# Shaping a nanobody against a MalT-like TPR protein

The target is a MalT-like TPR region domain-containing protein from a Pirellulaceae bacterium.

Target sequence: MADAPFDLLRAQRWFAVECNNAAWELLEKPNRTADETERMLHSAHASVHHWLAVGNELNRLRGMVLLANVYAGEGLSEGAVRYAELALALSEAAGEAQSPFDRATTLAAASRAYSLSGERENAQRFRALARQSAEKLEADDRPVFDQLCPSV

Starting nanobody, numbered sequentially along the chain: QVQLQESGGGLVQAGGSLRLSCATSTHTISRYNMAWFRQAPGKEREFVAVLLGETGVADYANSVKNRFTISRDNAKNTVYLQMNSLKPEDTAVYYCAAKRNEYFLTRPSLYVNWGQGTQVTVSS

Predicted starting complex, target first:
Amino acid sequence: MADAPFDLLRAQRWFAVECNNAAWELLEKPNRTADETERMLHSAHASVHHWLAVGNELNRLRGMVLLANVYAGEGLSEGAVRYAELALALSEAAGEAQSPFDRATTLAAASRAYSLSGERENAQRFRALARQSAEKLEADDRPVFDQLCPSV
Amino acid sequence: QVQLQESGGGLVQAGGSLRLSCATSTHTISRYNMAWFRQAPGKEREFVAVLLGETGVADYANSVKNRFTISRDNAKNTVYLQMNSLKPEDTAVYYCAAKRNEYFLTRPSLYVNWGQGTQVTVSS
């Protein structure tokens, strides 16, 4: 790899964050155009690409949750399941190092992915686990969890 | 949980500068993602800037990029918004907000910790 003309680690962290924020913002947009959908997916993958290079294990976990949600938001069930299962593996490995919020949102992403793919029993199981984990959420985490795991 | 208090608002001529402060009740400001939102009369609260606590990375709304700078002083547990090249369109009540998670950082409805707001008025 050629030498970068800038602080490579700082730049990768900056893009990881910038692209994460762009992807979440586009995901919330109703009636995305085809160009907006492509920018959303590319931004989510770019964010994870940079976290894989310079992030810690929790950055990687949250990146897989982002990918699962953007694929689910586009109805792309295979991608949603792929990244939800990667997120579940990272969450299991993190154990107590992750917050209740990280665990709850990971489980919610899995429930959404399995629902989209028609795996009803898994969808229901992960939804119940997500809501159980959510019982310990801090007040500032609860509105975000409710957005990601809506009531019936 | 964390209490937030904005200050530094006022009246300024177009092209001028103003610096807002948001004092926080926390002794560990780096645990929080700190954001500024603004609300013009008859409009919804809109995102201005956010500073991520863990990484120190800042992000900005397109309308203020390269004119506004968010920063913090960890020793004073205070976040700042430096506003340069102000335009009449920047007239609004500016609000400081905080949360610990990094999800939906530009969406005001997903913050629960808010200051009371400080008025910024930019005259022609």
């Amino acid at each position: 790899m050629a030498d970068a003309p800038f602080d490579l680690l700082r730049a990768q962290r900056w893009f990881a964050v910038e692209c994460n924020n762009a992807a979440w913002e586009l995901l919330e947009k109703p009636n995305r155009t085809a160009d907006e959908t492509e920018r959303m997916l590319h931004s989510a993958h770019a964010s994870v690409h940079h976290w894989l290079a310079v992030g810690n294990e929790l950055n990687r976990l949250r990146g897989m949750v982002l990918l699962a949600n953007v694929y689910a938001g586009e109805g792309l069930s295979e991608g949603a399941v792929r990244y939800a299962e990667l997120a579940l593996a990272l969450s299991e490995a993190a154990g107590e190092a992750q917050s209740p919020f990280d665990r709850a949102t990971t489980l919610a992403a899995a429930s959404r992915a399995y629902s989209l793919s028609g795996e009803r029993e898994n969808a229901q199981r992960f939804r119940a686990l997500a809501r159980q984990s959510a019982e310990k959420l801090e007040a500032d985490d609860r509105p975000v969890f409710d957005q990601l795991c809506p009531s019936v | 949980q964390v209490q937030l208090q904005e200050s530094g608002g006022g009246l300024v001529q177009a092209g001028g500068s103003l610096r807002l402060s948001c004092a926080t009740s926390t002794h560990t400001i780096s645990r929080y993602n700190m954001a500024w939102f603004r609300q013009a009369p008859g409009k919804e609260r809109e995102f201005v800037a956010v500073l991520l606590g863990e990484t120190g990375v800042a992000d900005y709304a397109n309308s203020v990029k390269n004119r506004f700078t968010i920063s913090r002083d960890n020793a004073k547990n205070t976040v700042y918004l430096q506003m340069n090249s102000l335009k009449p369109e920047d007239t609004a009540v500016y609000y400081c907000a905080a949360k610990r998670n990094e999800y939906f950082l530009t969406r005001p409805s997903l913050y629960v910790n808010w200051g009371q707001g400080t008025q910024v008025t930019v005259s022609s």

All structures and binding changes here are computed predictions, not measurements.

## The CDR2 and CDR3 contact surface

True or false: T55S+E102S+V112A costs the binder some binding? Binder Thr55 touches target Arg13, Glu102 forms a salt bridge with target Arg62, and Val112 rests against target Asp140 and Pro143.

True, predicted binding falls sharply, and the mutant cannot be placed reliably. Shortening three side chains may remove too much contact, but none can be blamed alone.

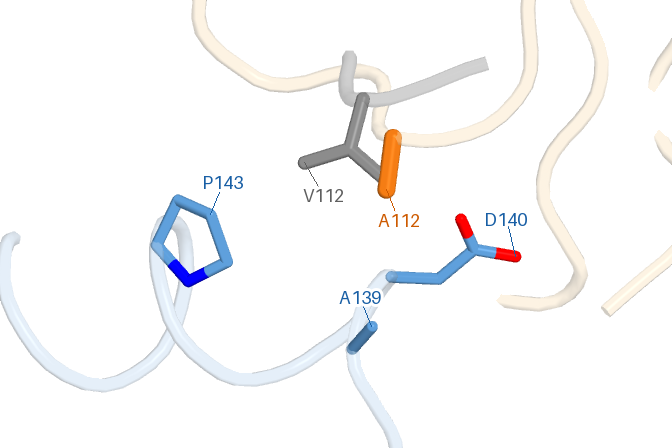
V112A beside target Asp140 and Pro143, with the old side chain gray, the new one orange and target residues blue. Throughout, dashed lines are the polar contacts of just the one model drawn; the text follows the consensus of the predictions, so the two can differ.

Binder Asn101 touches target Phe101 and hydrogen-bonds to target Asp141 and the Asp140 backbone. Is N101E likely to hurt the interaction?

Yes, it is predicted to hurt badly. No dependable pose emerges; plausibly, the two target aspartates repel a glutamate.

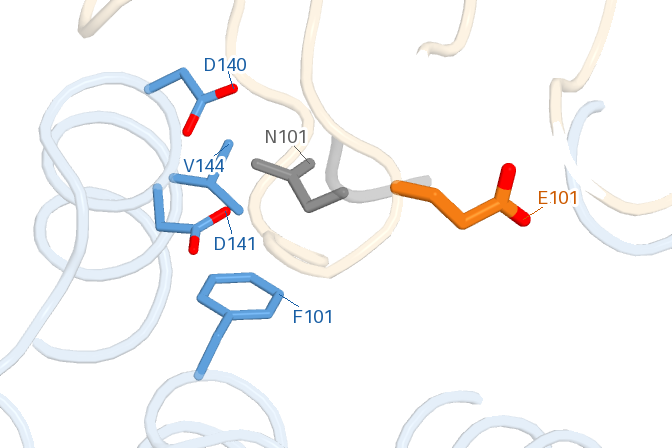
N101E, overlaid on the earlier pose, near target Phe101, Asp140 and Asp141.

Binder Leu52 and Val57 touch target Val17, Val57 also meets target Trp14, and Arg107 pairs with target Glu28 and hydrogen-bonds to target Gln147. Does L52N+V57Y+R107G help or hurt?

It hurts modelled binding greatly and leaves the docking uncertain. The lost salt bridge or the bulky tyrosine could be responsible.

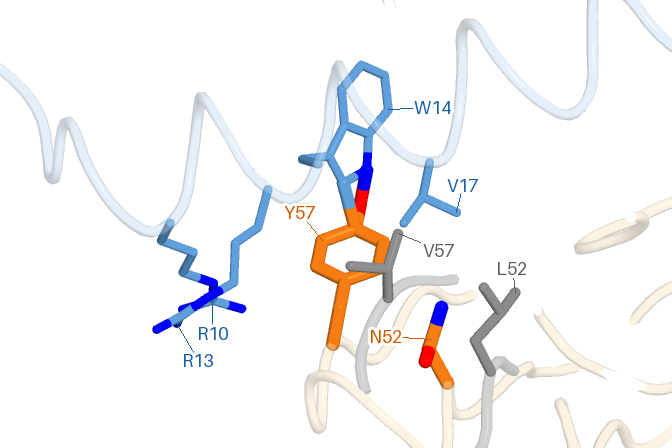
V57Y and L52N near target Arg13, Trp14 and Val17.

Binder Tyr103 lies among target Trp24, Phe101, Val144 and Leu148. Is Y103R a gain or a loss?

A predicted gain, and the mutant becomes the running best. Arginine keeps these contacts except Leu148, adding a salt bridge to target Asp102 and a hydrogen bond to target Thr105. Its long stem seems to suit the hydrophobic walls while its tip finds polar partners.

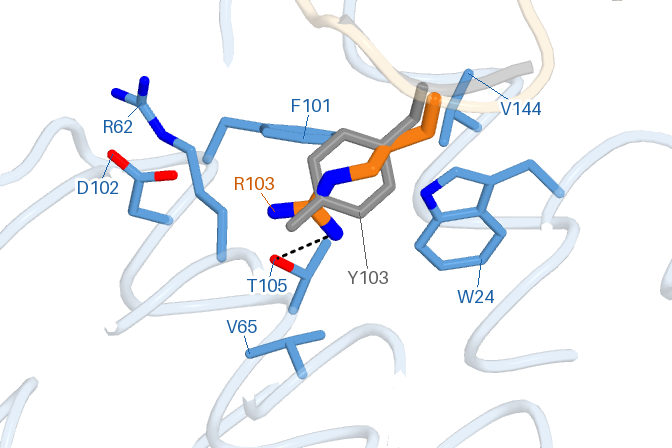
Y103R among target Trp24, Phe101, Asp102, Thr105 and Val144.

Binder Lys99 leans on target Asp140, Phe104 on target Trp24, Glu28, Val144, Gln147 and Leu148, and Leu110 on target Pro143 and Val144. Does K99S+F104Y+L110I gain or lose affinity against the running best?

It loses much of its computed affinity. With no trustworthy structure, the contacts cannot say which substitution matters.

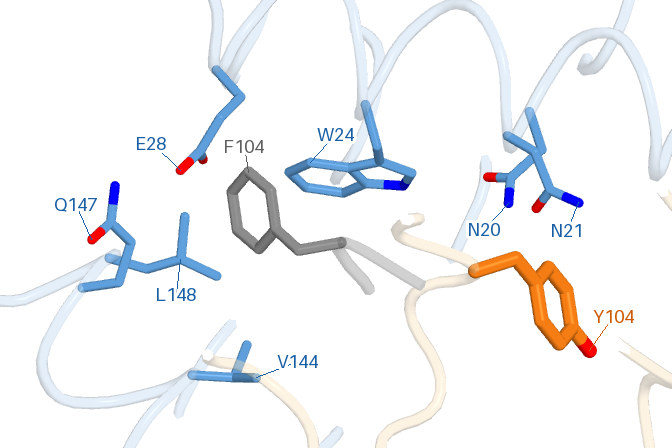
F104Y, overlaid on the earlier pose, near target Trp24, Glu28 and Gln147.

True or false: D59N weakens binding? Binder Asp59 hydrogen-bonds to target Asn21 but sits near the like charge of target Glu18.

True, predicted binding drops. Asparagine bonds to Glu18 instead of Asn21, and binder Arg100 loses its salt bridge to target Asp140. These losses may outweigh the relief from repulsion.

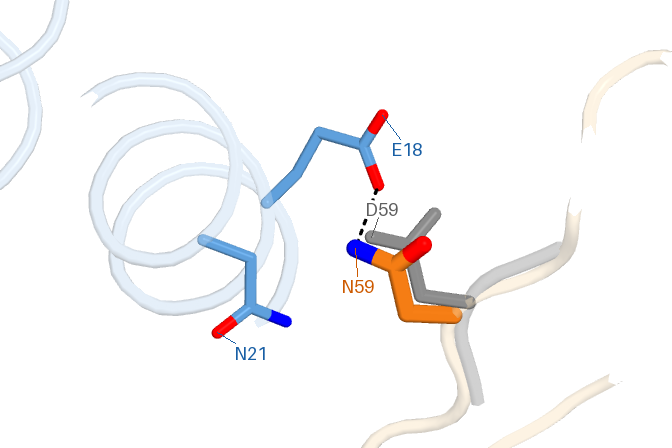
D59N beside target Glu18 and Asn21.

Binder Leu52 touches target Val17, Arg100 forms salt bridges with target Glu138 and Asp140, and Arg103 reaches target Asp102 and Thr105. Is L52D+R100K+R103Y likely to hurt?

Yes, it is expected to. Asp52 still meets Val17, but Lys100 keeps only the Glu138 salt bridge, and Tyr103 trades its polar partners for target Leu148. Binder Glu54 also loses its bridge to target Arg62. Undoing Y103R probably explains part of the decline.

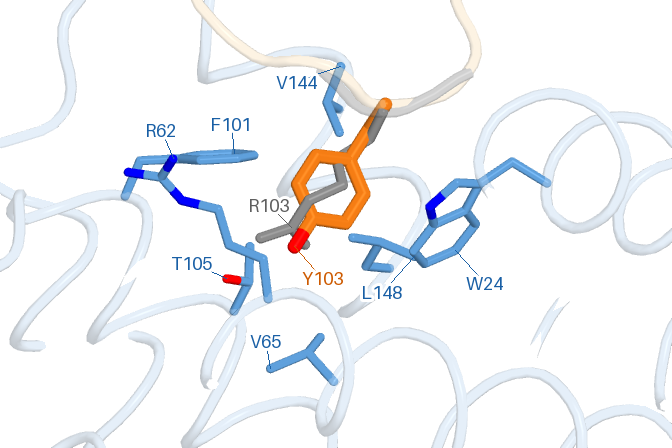
R103Y among target Trp24, Phe101, Val144 and Leu148.

## CDR3 and the target's charged patches

Binder Asn101 touches target Phe101 and Val144 and hydrogen-bonds to target Asp141 and the Asp140 backbone. Does N101V help or hurt?

It hurts severely in the prediction, which settles on no reliable arrangement. A likely cause is that valine's side chain cannot form hydrogen bonds.

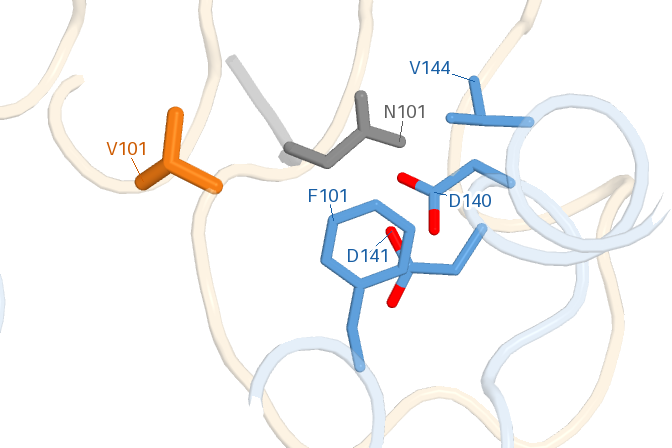
N101V, overlaid on the earlier pose, near target Phe101, Asp141 and Val144.

Binder Thr106 only grazes target Glu25. Is T106R a gain or a loss?

A computed gain, so it joins Y103R in the running best. Arginine forms salt bridges with target Glu18 and Glu25 and lies against target Asn21. Its reach and charge seem to suit this acidic helix face, even though binder Arg103 now sits near the like charge of target Arg62.

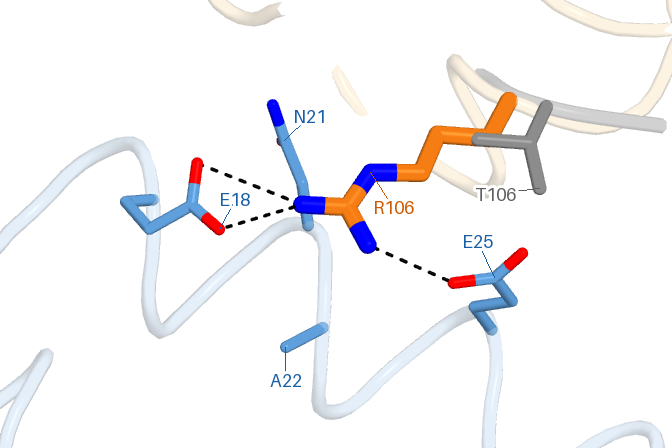
T106R beside target Glu18, Asn21, Ala22 and Glu25.

With binder Arg106 bridging target Glu18 and Glu25, does R106D gain or lose affinity?

It loses a great deal of predicted affinity. Both bridges vanish, and aspartate sits near Glu25, which probably repels it. Contacts elsewhere go too, including binder Arg100's bridge to target Asp140.

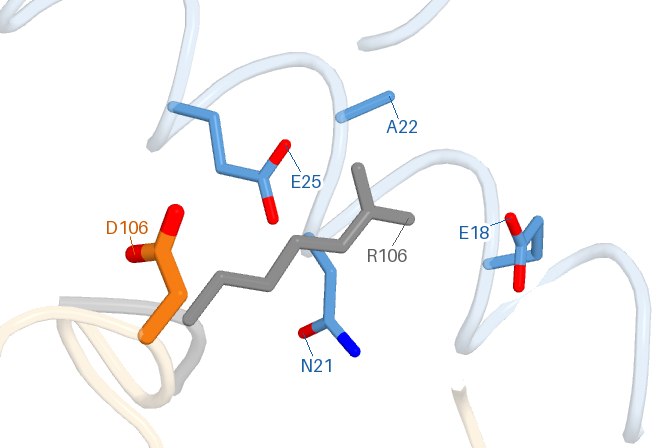
R106D beside target Glu18, Asn21 and Glu25.

True or false: E102A sacrifices binding? Binder Glu102 now rests against target Arg62, and its backbone hydrogen-bonds to target Asn20.

True, and the modelled loss is large. Alanine merely brushes target Asn20 and Asn21, while CDR2 loses contacts with target Arg13 and Asn21. Although binder Asn101 regains its bond to the target Asp140 backbone, the glutamate may be needed to seat both loops.

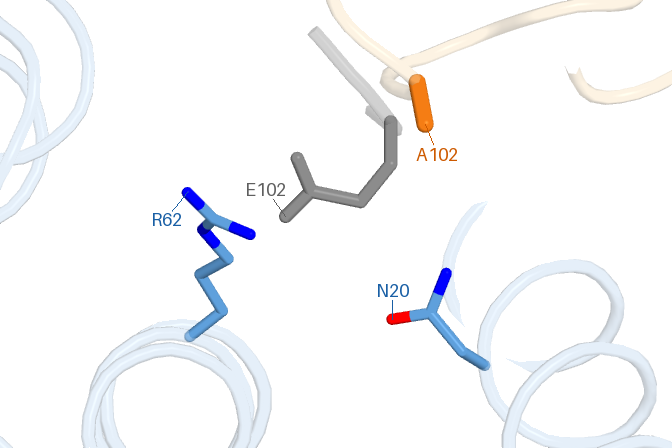
E102A near target Asn20 and Arg62.

In the running best, binder Asn101 touches target Phe101 and hydrogen-bonds to target Asp141. Is N101R likely to hurt?

Yes, predicted binding suffers greatly, and no convincing complex appears. Since glutamate, valine and arginine all fare poorly, this site seems to need asparagine's compact hydrogen-bonding shape more than a complementary charge.

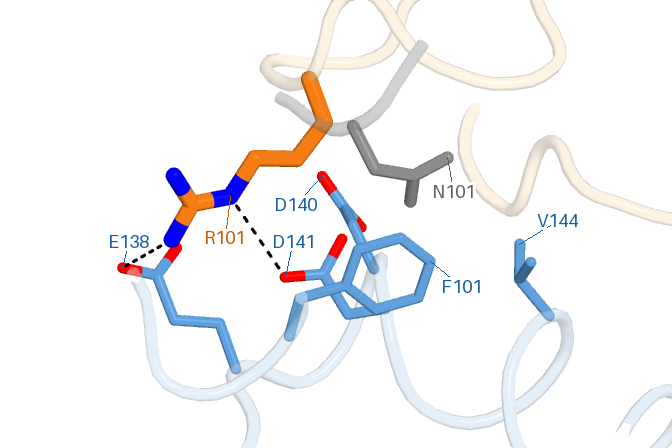
N101R near target Phe101, Glu138, Asp140 and Asp141.

Binder Lys99 lies against target Asp140. Does K99R help or hurt?

It hurts computed binding heavily despite keeping the charge. Arginine's broader tip may fit poorly, but the pose is too uncertain to show a cause.

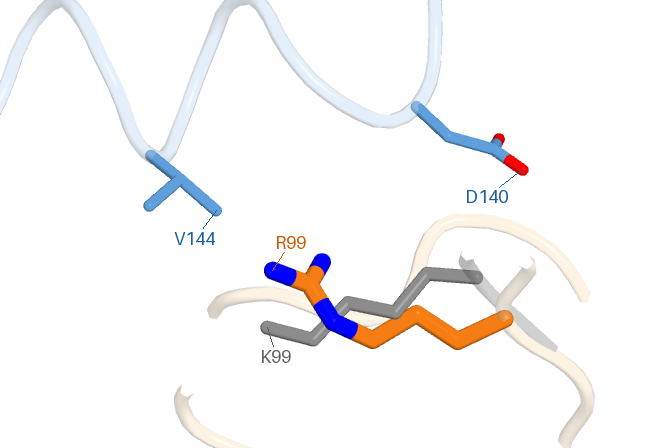
K99R near target Asp140 and Val144.

Binder Arg106 pairs with target Glu18 and Glu25 and touches target Asn21. Is R106Y a gain or a loss?

A large predicted loss. Tyrosine still contacts Asn21 and Glu25 but forms no salt bridges, and binder Arg103 loses its hydrogen bond to target Thr105. Bulk apparently cannot replace positive charge here.

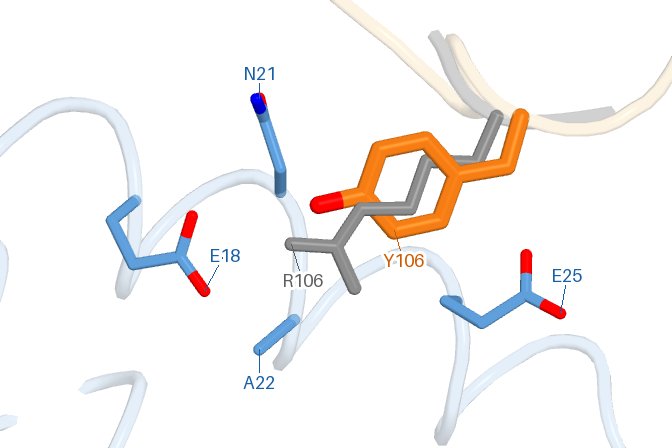
R106Y beside target Glu18, Asn21 and Glu25.

## Around target Trp24 and Glu28

Binder Arg107 lies against target Glu28 and forms a salt bridge with it. Does R107H gain or lose affinity?

It loses modelled affinity. Histidine keeps the contact but not the bridge, probably because it is shorter and mostly neutral. Binder Arg100's bridge to target Asp140 also disappears.

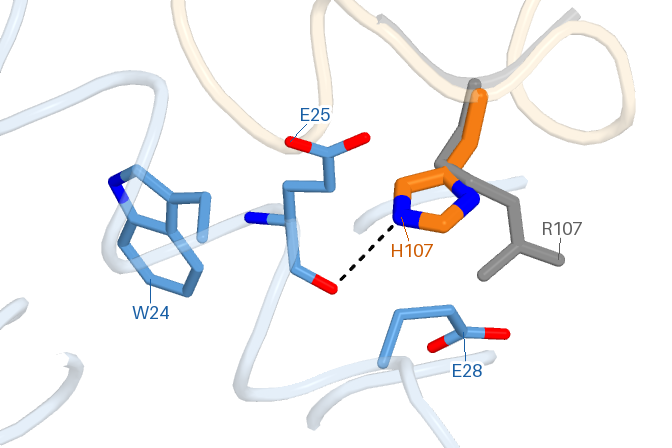
R107H near target Trp24, Glu25 and Glu28.

True or false: L52N+R103F+N113W costs some binding? Binder Leu52 touches target Val17, and Asn113 hardly reaches target Asp140. Binder Arg103 sits among target Trp24, Phe101 and Val144, bonded to target Asp102 and Thr105 and close to target Arg62.

False; predicted binding improves, and this mutant becomes the running best. Asn52 keeps the Val17 contact, and Trp113 settles against Asp140. Phe103 gives up the polar bonds but nestles among target Trp24, Arg62, Val65, Phe101, Thr105, Val144 and Leu148. Fuller packing and less repulsion from Arg62 may contribute, but no single substitution can take the credit.

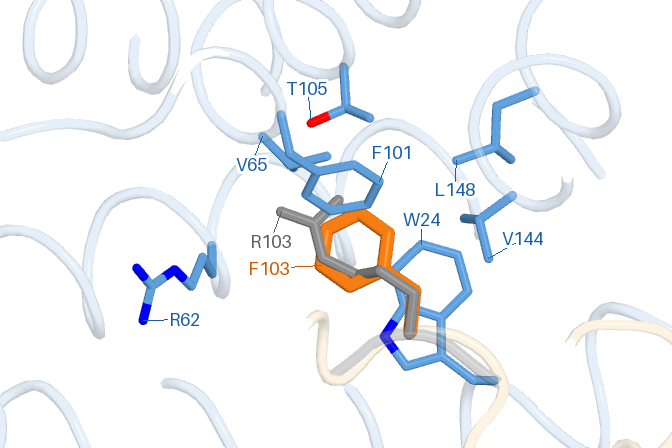
R103F among target Trp24, Arg62, Val65, Phe101 and Leu148.

## The whole interface

The best design overall carries L52N+Y103F+T106R+N113W and is predicted to bind far better than the starting nanobody.

Final sequence: QVQLQESGGGLVQAGGSLRLSCATSTHTISRYNMAWFRQAPGKEREFVAVLNGETGVADYANSVKNRFTISRDNAKNTVYLQMNSLKPEDTAVYYCAAKRNEFFLRRPSLYVWWGQGTQVTVSS

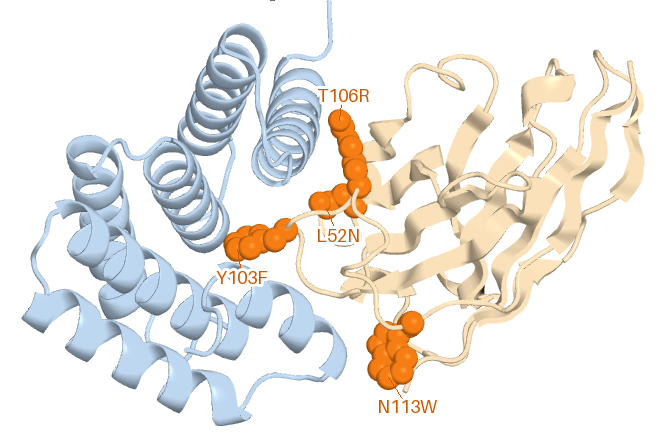
The final complex, with the target pale blue, the binder pale orange and side chains that differ from the start as orange spheres.

The predictions favor an interface carried mainly by CDR3. Binder positions 106 and 107 prefer arginine, the first reaching target Glu18 and Glu25 and the second target Glu28. Position 103 needs a large side chain for the pocket by target Trp24: arginine beats tyrosine, and phenylalanine does well alongside binder Asn52 and Trp113.

They also favor keeping binder Asn101 for its hydrogen bonds, Lys99 against target Asp140, Glu102 near target Asn20, and Asp59 by target Asn21. Binder Arg100 and the hydrophobic Val57, Phe104, Leu110 and Val112 look worth preserving, though none is tested alone.

Avoid acidic side chains at 101 and 106, shrinking 102 to alanine, and removing the positive charge at 106 or 107. Even conservative swaps such as K99R and D59N cost predicted binding on this surface.